# Reshaping a minibinder against an EVE domain-containing protein

The target, an EVE domain-containing protein from Halobacteria: MAYFWLNQKETDGSNYYDEIGEVYHYRENTPGYTQLSAGDEFVYYRPGECKLFGTGEIDRIEKETRNPDADSAVVEYFAHIISYQPFDPPIHLRDNPGVTDEISFLREKPGLTGVPQHSIHQISREDFETILAAAEKQTEAAELTEKQENL

The starting binder, 71 residues long: QIPLSSLSPRERLHLAQAARALRRRRRRVGGDAAARERAVREVVEKYRDQDKSLLRYLTYDEFRSLILQLA

Co-folded model of the target and the binder:
């Protein structure tokens, strides 16, 4: 089992076949495309908004050859997701030095220059756990705010 | 029974989200005891009973006990 940081762009920008929490779509020769496997766990990252916004597990990976009769046939990959858990609120990296200072590929780098540029990036168990602990902490903090609003 | 420290990070997040959902439902119904217990049932159905839930290996009572501890 491995842990992944998956870049997921807005639906109108890329990956027309993505369904948040259901399917992660990628192509043959996407950097990292051979690394993702059933049983792997991940976090979603939204470029532009600079936020981590959910976590899940890969159930199975389906591949399909688009235009199979063409000389330039393309293999598409569909990673089917289970046990998806959105972060509410998301982890906004610009507002979360406790996360960015502790993630191995982000720490001690100016701005967010350490954020992976390719779609599929394997991360350590420790980095994955740091992200999940931050999400749990934010869930608890949001609950406290909600209690105050209803007193 | 089951200590929170024995759970994985994703299992802990799942419980935290379930506990938050329970408190939201209970605020909406106030002090009515039957409605408050129905809220527990609804959270268990949504967060434990669904297919491929991370914590479906827990009994109803185990899951209920954990979310009430957190709530």
């Amino acid at each position: 089992m491995a842990y992944f940081w998956l870049n997921q762009k807005e639906t109108d920008g890329s990956n027309y076949y993505d369904e948040i929490g259901e399917v992660y779509h990628y192509r043959e020769n996407t950097p990292g495309y051979t690394q993702l496997s059933a049983g792997d766990e991940f976090v979603y990252y939204r470029p532009g908004e600079c936020k981590l916004f959910g976590t899940g597990e890969i159930d199975r990976i389906e591949k399909e050859t688009r235009n199979p009769d063409a000389d330039s046939a393309v293999v598409e990959y569909f990673a089917h997701i289970i046990s998806y858990q959105p972060f509410d609120p998301p982890i906004h990296l610009r507002d979360n030095p406790g996360v960015t200072d502790e993630i191995s590929f982000l720490r001690e780098k100016p701005g967010l220059t350490g954020v992976p540029q390719h779609s599929i990036h394997q991360i350590s168990r420790e980095d994955f756990e740091t992200i999940l602990a931050a999400a749990e902490k934010q869930t608890e903090a949001a609950e406290l705010t909600e209690k105050q609003e209803n007193l | 029974q089951i200590p929170l420290s024995s759970l994985s990070p994703r299992e802990r997040l799942h419980l935290a989200q379930a506990a938050r959902a329970l408190r939201r439902r209970r605020r909406r119904v106030g002090g009515d005891a039957a409605a408050r217990e129905r809220a527990v049932r609804e959270v268990v159905e949504k967060y434990r009973d669904q297919d491929k839930s991370l914590l479906r290996y827990l009994t109803y009572d185990e899951f209920r006990s954990l979310i009430l501890q957190l709530a």

The site combines an acidic target helix, Phe128 to Lys147, with neighbouring strands and a loop from Ser83 to Pro89. The binder's first helix lies along it, presenting arginines to target carboxylates and Leu13 to a nonpolar patch. All structures here, and every gain, loss or tie, are computed rather than measured.

Each mutant is made from the working design, the best binder so far, and compared with it.

## Histidine 14 to asparagine

Binder His14 only grazes target Gln85. The mutant scores below the starting design. Asn14 makes equally light contact, while binder Arg10 trades its salt bridge to target Glu57 for a hydrogen bond to Thr55, possibly a poor exchange.

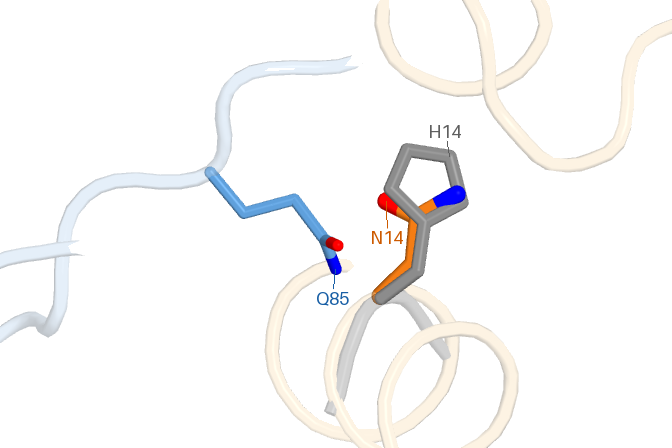
Histidine 14 to asparagine beside target Gln85, with the old side chain gray, the new one orange and target residues blue. These views use one predicted model apiece and draw its polar contacts as dashes; a bond that most other predictions lack is treated as absent in the text.

## Histidine 14 to asparagine, tyrosine 60 to phenylalanine

His14 borders target Gln85; Tyr60, in the binder's third helix, makes no lasting target contact. Predicted affinity is lower. Neither replacement adds a contact. Binder Lys52 gains a backbone hydrogen bond to target Ser83, but Leu13 leaves target Leu132, which may cost more.

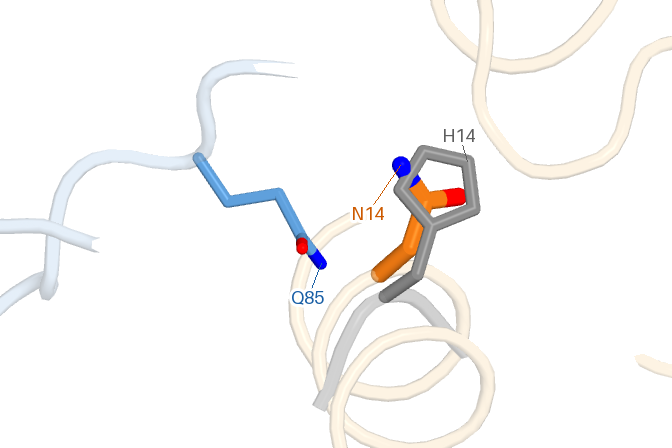
Histidine 14 to asparagine, with target Gln85.

## Histidine 14 to phenylalanine, leucine 55 to aspartate

His14 brushes target Gln85, and Leu55 sits in a binder loop without engaging the target. The modelled interaction gets much weaker. Phe14's backbone hydrogen-bonds to Gln85, but binder Arg10 and Leu13 lose their packing against target Phe128 and Leu132, respectively. Either mutation could be unsettling this nonpolar region.

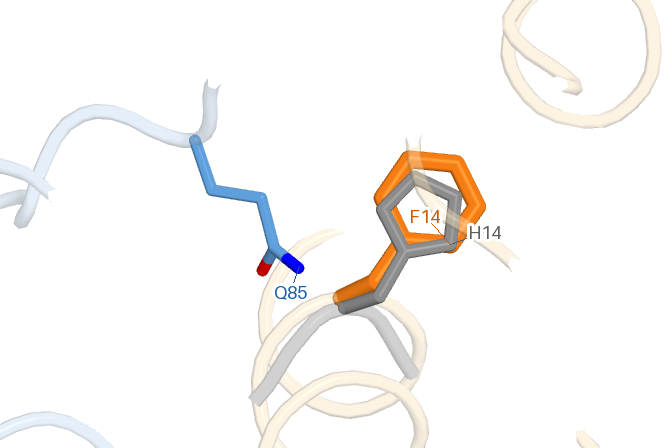
Histidine 14 to phenylalanine, with target Gln85.

## Proline 9 to methionine, glutamine 17 to alanine, arginine 23 to histidine

Pro9 rests against target Glu129 and Leu132, Gln17 hydrogen-bonds to target Pro86's backbone, and Arg23 pairs with target Glu143. This mutant comes out far behind in the prediction. It has no reliable placement on the target, so the loss cannot be traced to particular contacts.

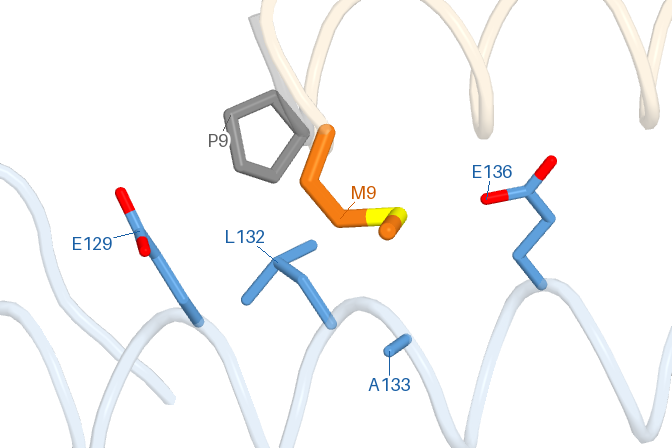
Proline 9 to methionine, overlaid on the earlier pose near target Glu129, Leu132 and Glu136.

## Proline 9 to glutamate, arginine 20 to lysine

Pro9 adjoins target Glu129 and Leu132, while Arg20 forms salt bridges with target Asp88 and Glu146. Predicted affinity drops sharply, and the binder's position becomes uncertain. Glutamate may be repelled by this acidic surface, and lysine keeps the charge but lacks arginine's broad hydrogen-bonding group.

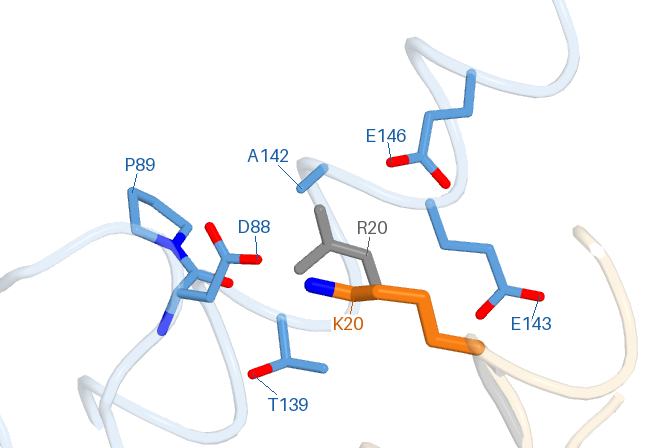
Arginine 20 to lysine, overlaid on the earlier pose near target Asp88, Glu143 and Glu146.

## Leucine 4 to arginine, histidine 14 to asparagine, arginine 26 to tyrosine

Leu4, in the binder's opening loop, and Arg26 have no stable target partners; His14 skims target Gln85. The mutant is predicted to bind more tightly and becomes the working design. Arg4 forms a salt bridge with target Glu136, and binder Lys52 gains a backbone hydrogen bond to target Ser83. Added charge pairing is a plausible cause, especially as Asn14 alone was unfavorable, but Arg4 is never tested separately.

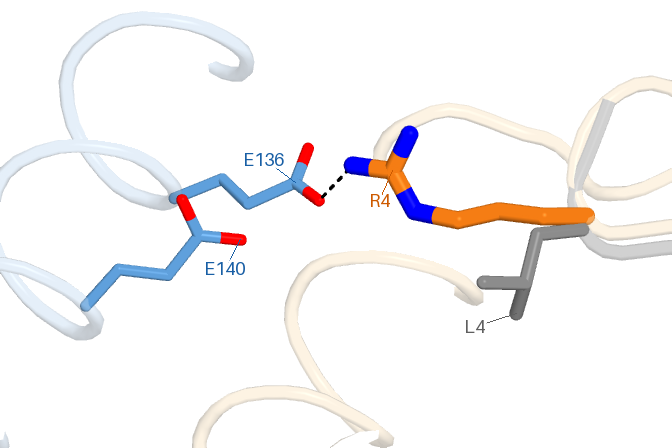
Leucine 4 to arginine, with target Glu136 and Glu140.

## Arginine 28 to glutamate

Arg28, in the binder's first helix, makes no persistent target contact. The mutant comes out behind in the prediction. The new glutamate finds no partner either, and binder Arg10 loses packing against target Glu41 and Phe128. Reversing the charge may reduce attraction to the acidic site.

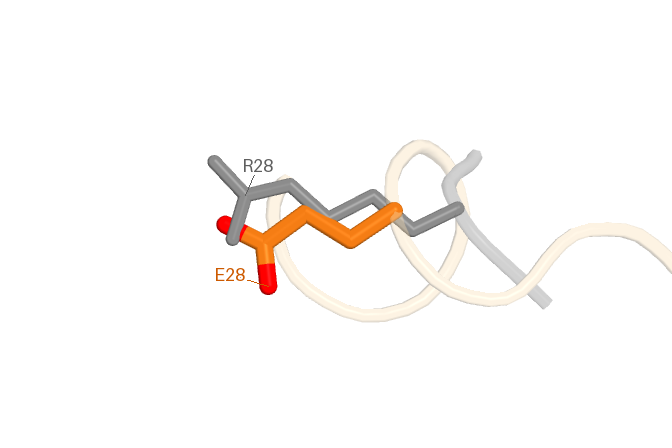
Arginine 28 to glutamate, with no target residue close enough to draw.

## Arginine 10 to tryptophan, arginine 27 to glycine

Arg10 pairs with target Glu41 and Glu57 and lies against Phe128 and Leu132. Arg27 pairs with target Glu143 and Glu146. The mutant scores far below the working design. Trp10 still touches Leu132 but cannot form salt bridges, and Gly27 loses contact. Removing charge pairs at both ends of the helix probably explains the drop.

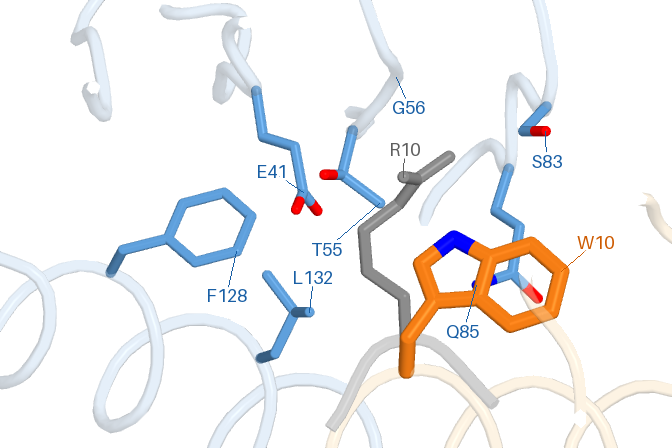
Arginine 10 to tryptophan, with target Glu41, Gln85, Phe128 and Leu132.

## Leucine 13 to methionine, arginine 27 to threonine, serine 53 to alanine

Leu13 nestles among target Phe87, Leu132 and Ala135, Arg27 engages target Glu143 and Glu146, and Ser53 grazes target Ser83. Predicted affinity is much lower. Ala53 gains a backbone hydrogen bond to Ser83, but Met13 misses Ala135 and Thr27 no longer holds the target. Poorer packing and lost salt bridges may both contribute.

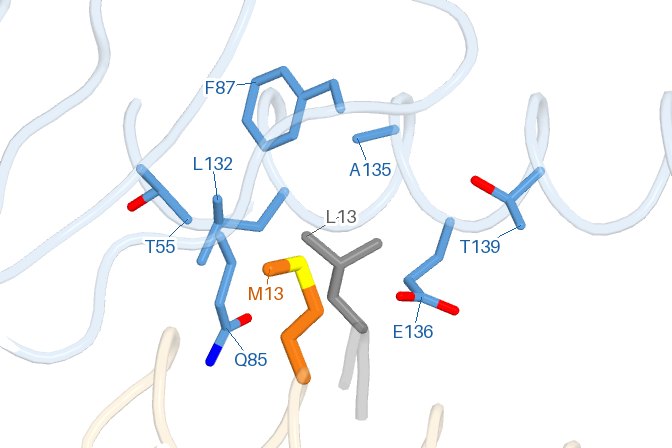
Leucine 13 to methionine, with target Phe87, Leu132 and Ala135.

## Arginine 23 to glycine, alanine 33 to proline

Arg23 pairs with target Glu143 but also sits near the positive target Lys147. Ala33, in the binder's second helix, has no target partner. The modelled interaction gets stronger, and both mutations are carried forward. Gly23 hardly reaches Glu143, and Pro33 adds no contact. Relief of repulsion from Lys147 may outweigh the lost salt bridge, or proline may steady the fold.

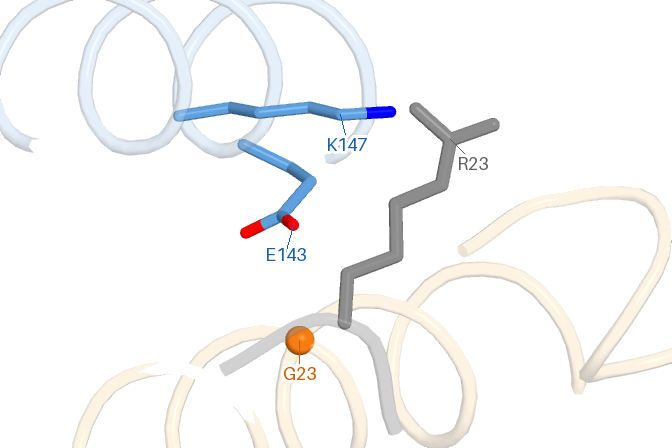
Arginine 23 to glycine, with target Glu143 and Lys147.

## Glycine 31 to aspartate

Gly31 lies in the loop after the binder's first helix, making no steady contact. This mutant scores above the working design and replaces it. Asp31 does not engage the target either. Binder Arg27 gains packing against target Leu151, while Arg20 loses its salt bridge to target Asp88. These shifts do not clearly explain the gain, which may be indirect.

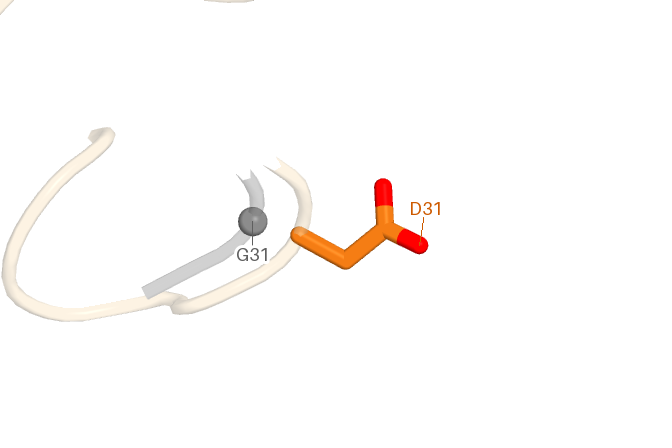
Glycine 31 to aspartate, with no target residue in drawing range.

## Arginine 4 to glutamine, arginine 10 to alanine, arginine 20 to methionine

Arg4 pairs with target Glu136 and Glu140, Arg10 with target Glu41 and Glu57, and Arg20 with target Glu146. The mutant is predicted to bind far more weakly. No dependable binding arrangement emerges, plausibly because neutral side chains cannot replace these salt bridges.

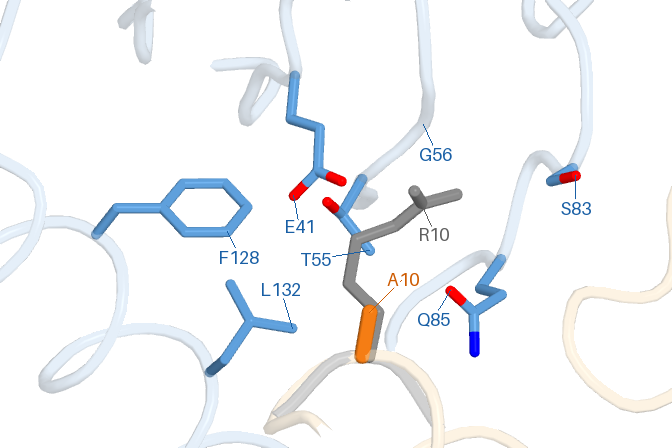
Arginine 10 to alanine, overlaid on the earlier pose near target Glu41, Phe128 and Leu132.

## Arginine 12 to leucine, arginine 20 to alanine, lysine 52 to glutamine

Arg12 pairs with target Glu136, Arg20 links target Glu146 and the Asp88 backbone, and Lys52 leans on target Ile82. The modelled interaction weakens greatly. Leu12 only brushes Glu136, Ala20 retains just its packing against target Glu143, and Gln52 leaves Ile82. Again, shedding positive side chains appears costly.

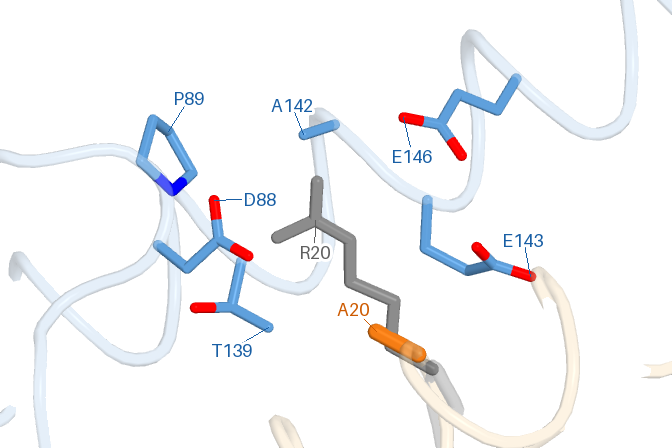
Arginine 20 to alanine, with target Asp88, Thr139, Glu143 and Glu146.

## Leucine 13 to tyrosine

Leu13 fills the patch around target Phe87, Leu132 and Ala135. The mutant scores below the working design. Tyr13 keeps that packing and adds hydrogen bonds to the backbone of target Pro86 and Asp88. However, binder Arg10 loses target Glu57, and binder Gln17 changes partners. The larger ring may displace its neighbours, so extra bonds need not mean a net gain.

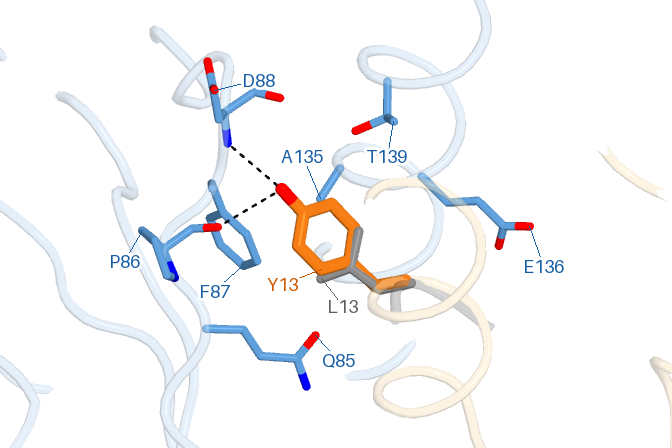
Leucine 13 to tyrosine, with target Pro86, Phe87 and Asp88.

## Leucine 13 to phenylalanine, leucine 54 to valine

Leu13 occupies the same patch, and Leu54, in a binder loop, rests on target Ser83. The prediction puts this mutant far behind. Phe13 loses target Leu132, and the shorter Val54 only skims Ser83 and target Gln85. A ring may again fit poorly, though valine could share the blame.

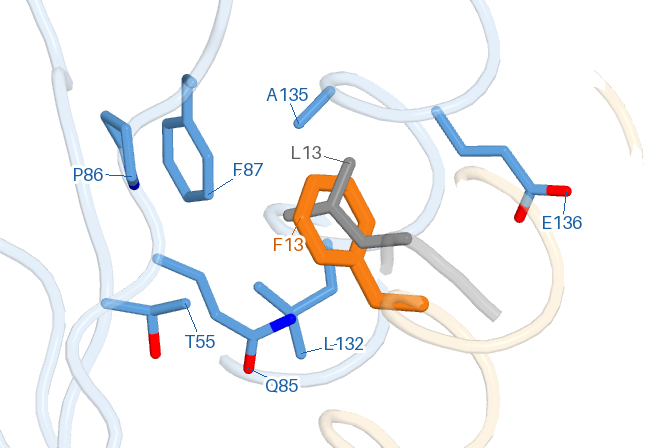
Leucine 13 to phenylalanine, with target Phe87, Leu132 and Ala135.

## Isoleucine 2 to valine, leucine 15 to valine, leucine 54 to isoleucine

Of these binder residues, only Leu54 consistently touches the target, at Ser83. Predicted affinity is lower. Ile54 keeps that contact, and binder Arg20 and Arg24 gain salt bridges to target Asp88. Yet binder Arg10 loses target Glu57 and Phe128, and Leu13 loses target Leu132, suggesting that even conservative mutations can shift the helix.

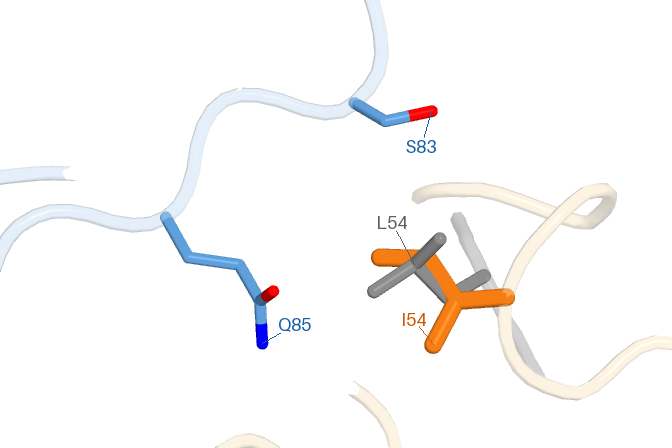
Leucine 54 to isoleucine, with target Ser83 and Gln85.

## The resulting design

The best design overall carries Arg4, Asn14, Gly23, Tyr26, Asp31 and Pro33. It is predicted to bind far more tightly than the start, with a confidently modelled interface.

Its sequence: QIPRSSLSPRERLNLAQAARALGRRYRRVGDDPAARERAVREVVEKYRDQDKSLLRYLTYDEFRSLILQLA

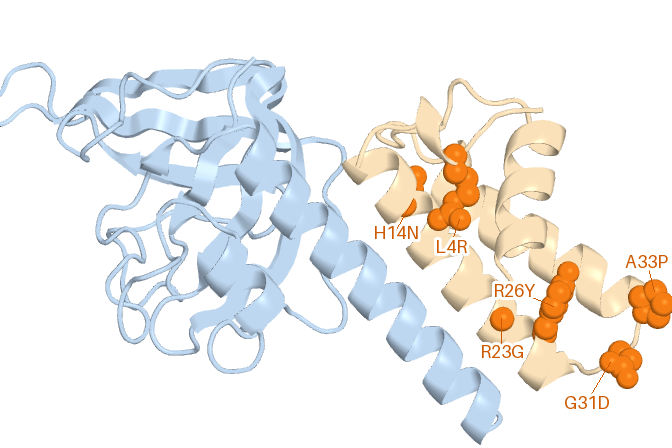
The final complex, target pale blue and binder pale orange, with side chains that differ from the start as orange spheres.

## What this target wants

The predictions favor arginines matched to the target's carboxylates: binder Arg4 and Arg12 at Glu136, Arg10 at Glu41 and Glu57, Arg20 and Arg24 at Glu146, and Arg27 at Glu143. Every mutant replacing Arg10, Arg20 or Arg27 falls far behind, though always with other mutations present. Placement seems to matter as much as charge, since position 23, near target Lys147, can do without arginine.

They also favor leucine at binder position 13, packed against target Phe87, Leu132 and Ala135 and supported by binder Pro9. Binder Gln17, Lys52 and Leu54 hold the target's loop and adjoining strand. The models argue against aromatic rings at position 13, glutamate at 28, and mutations that pull binder Arg10 or Leu13 away from their partners, even when new contacts appear elsewhere.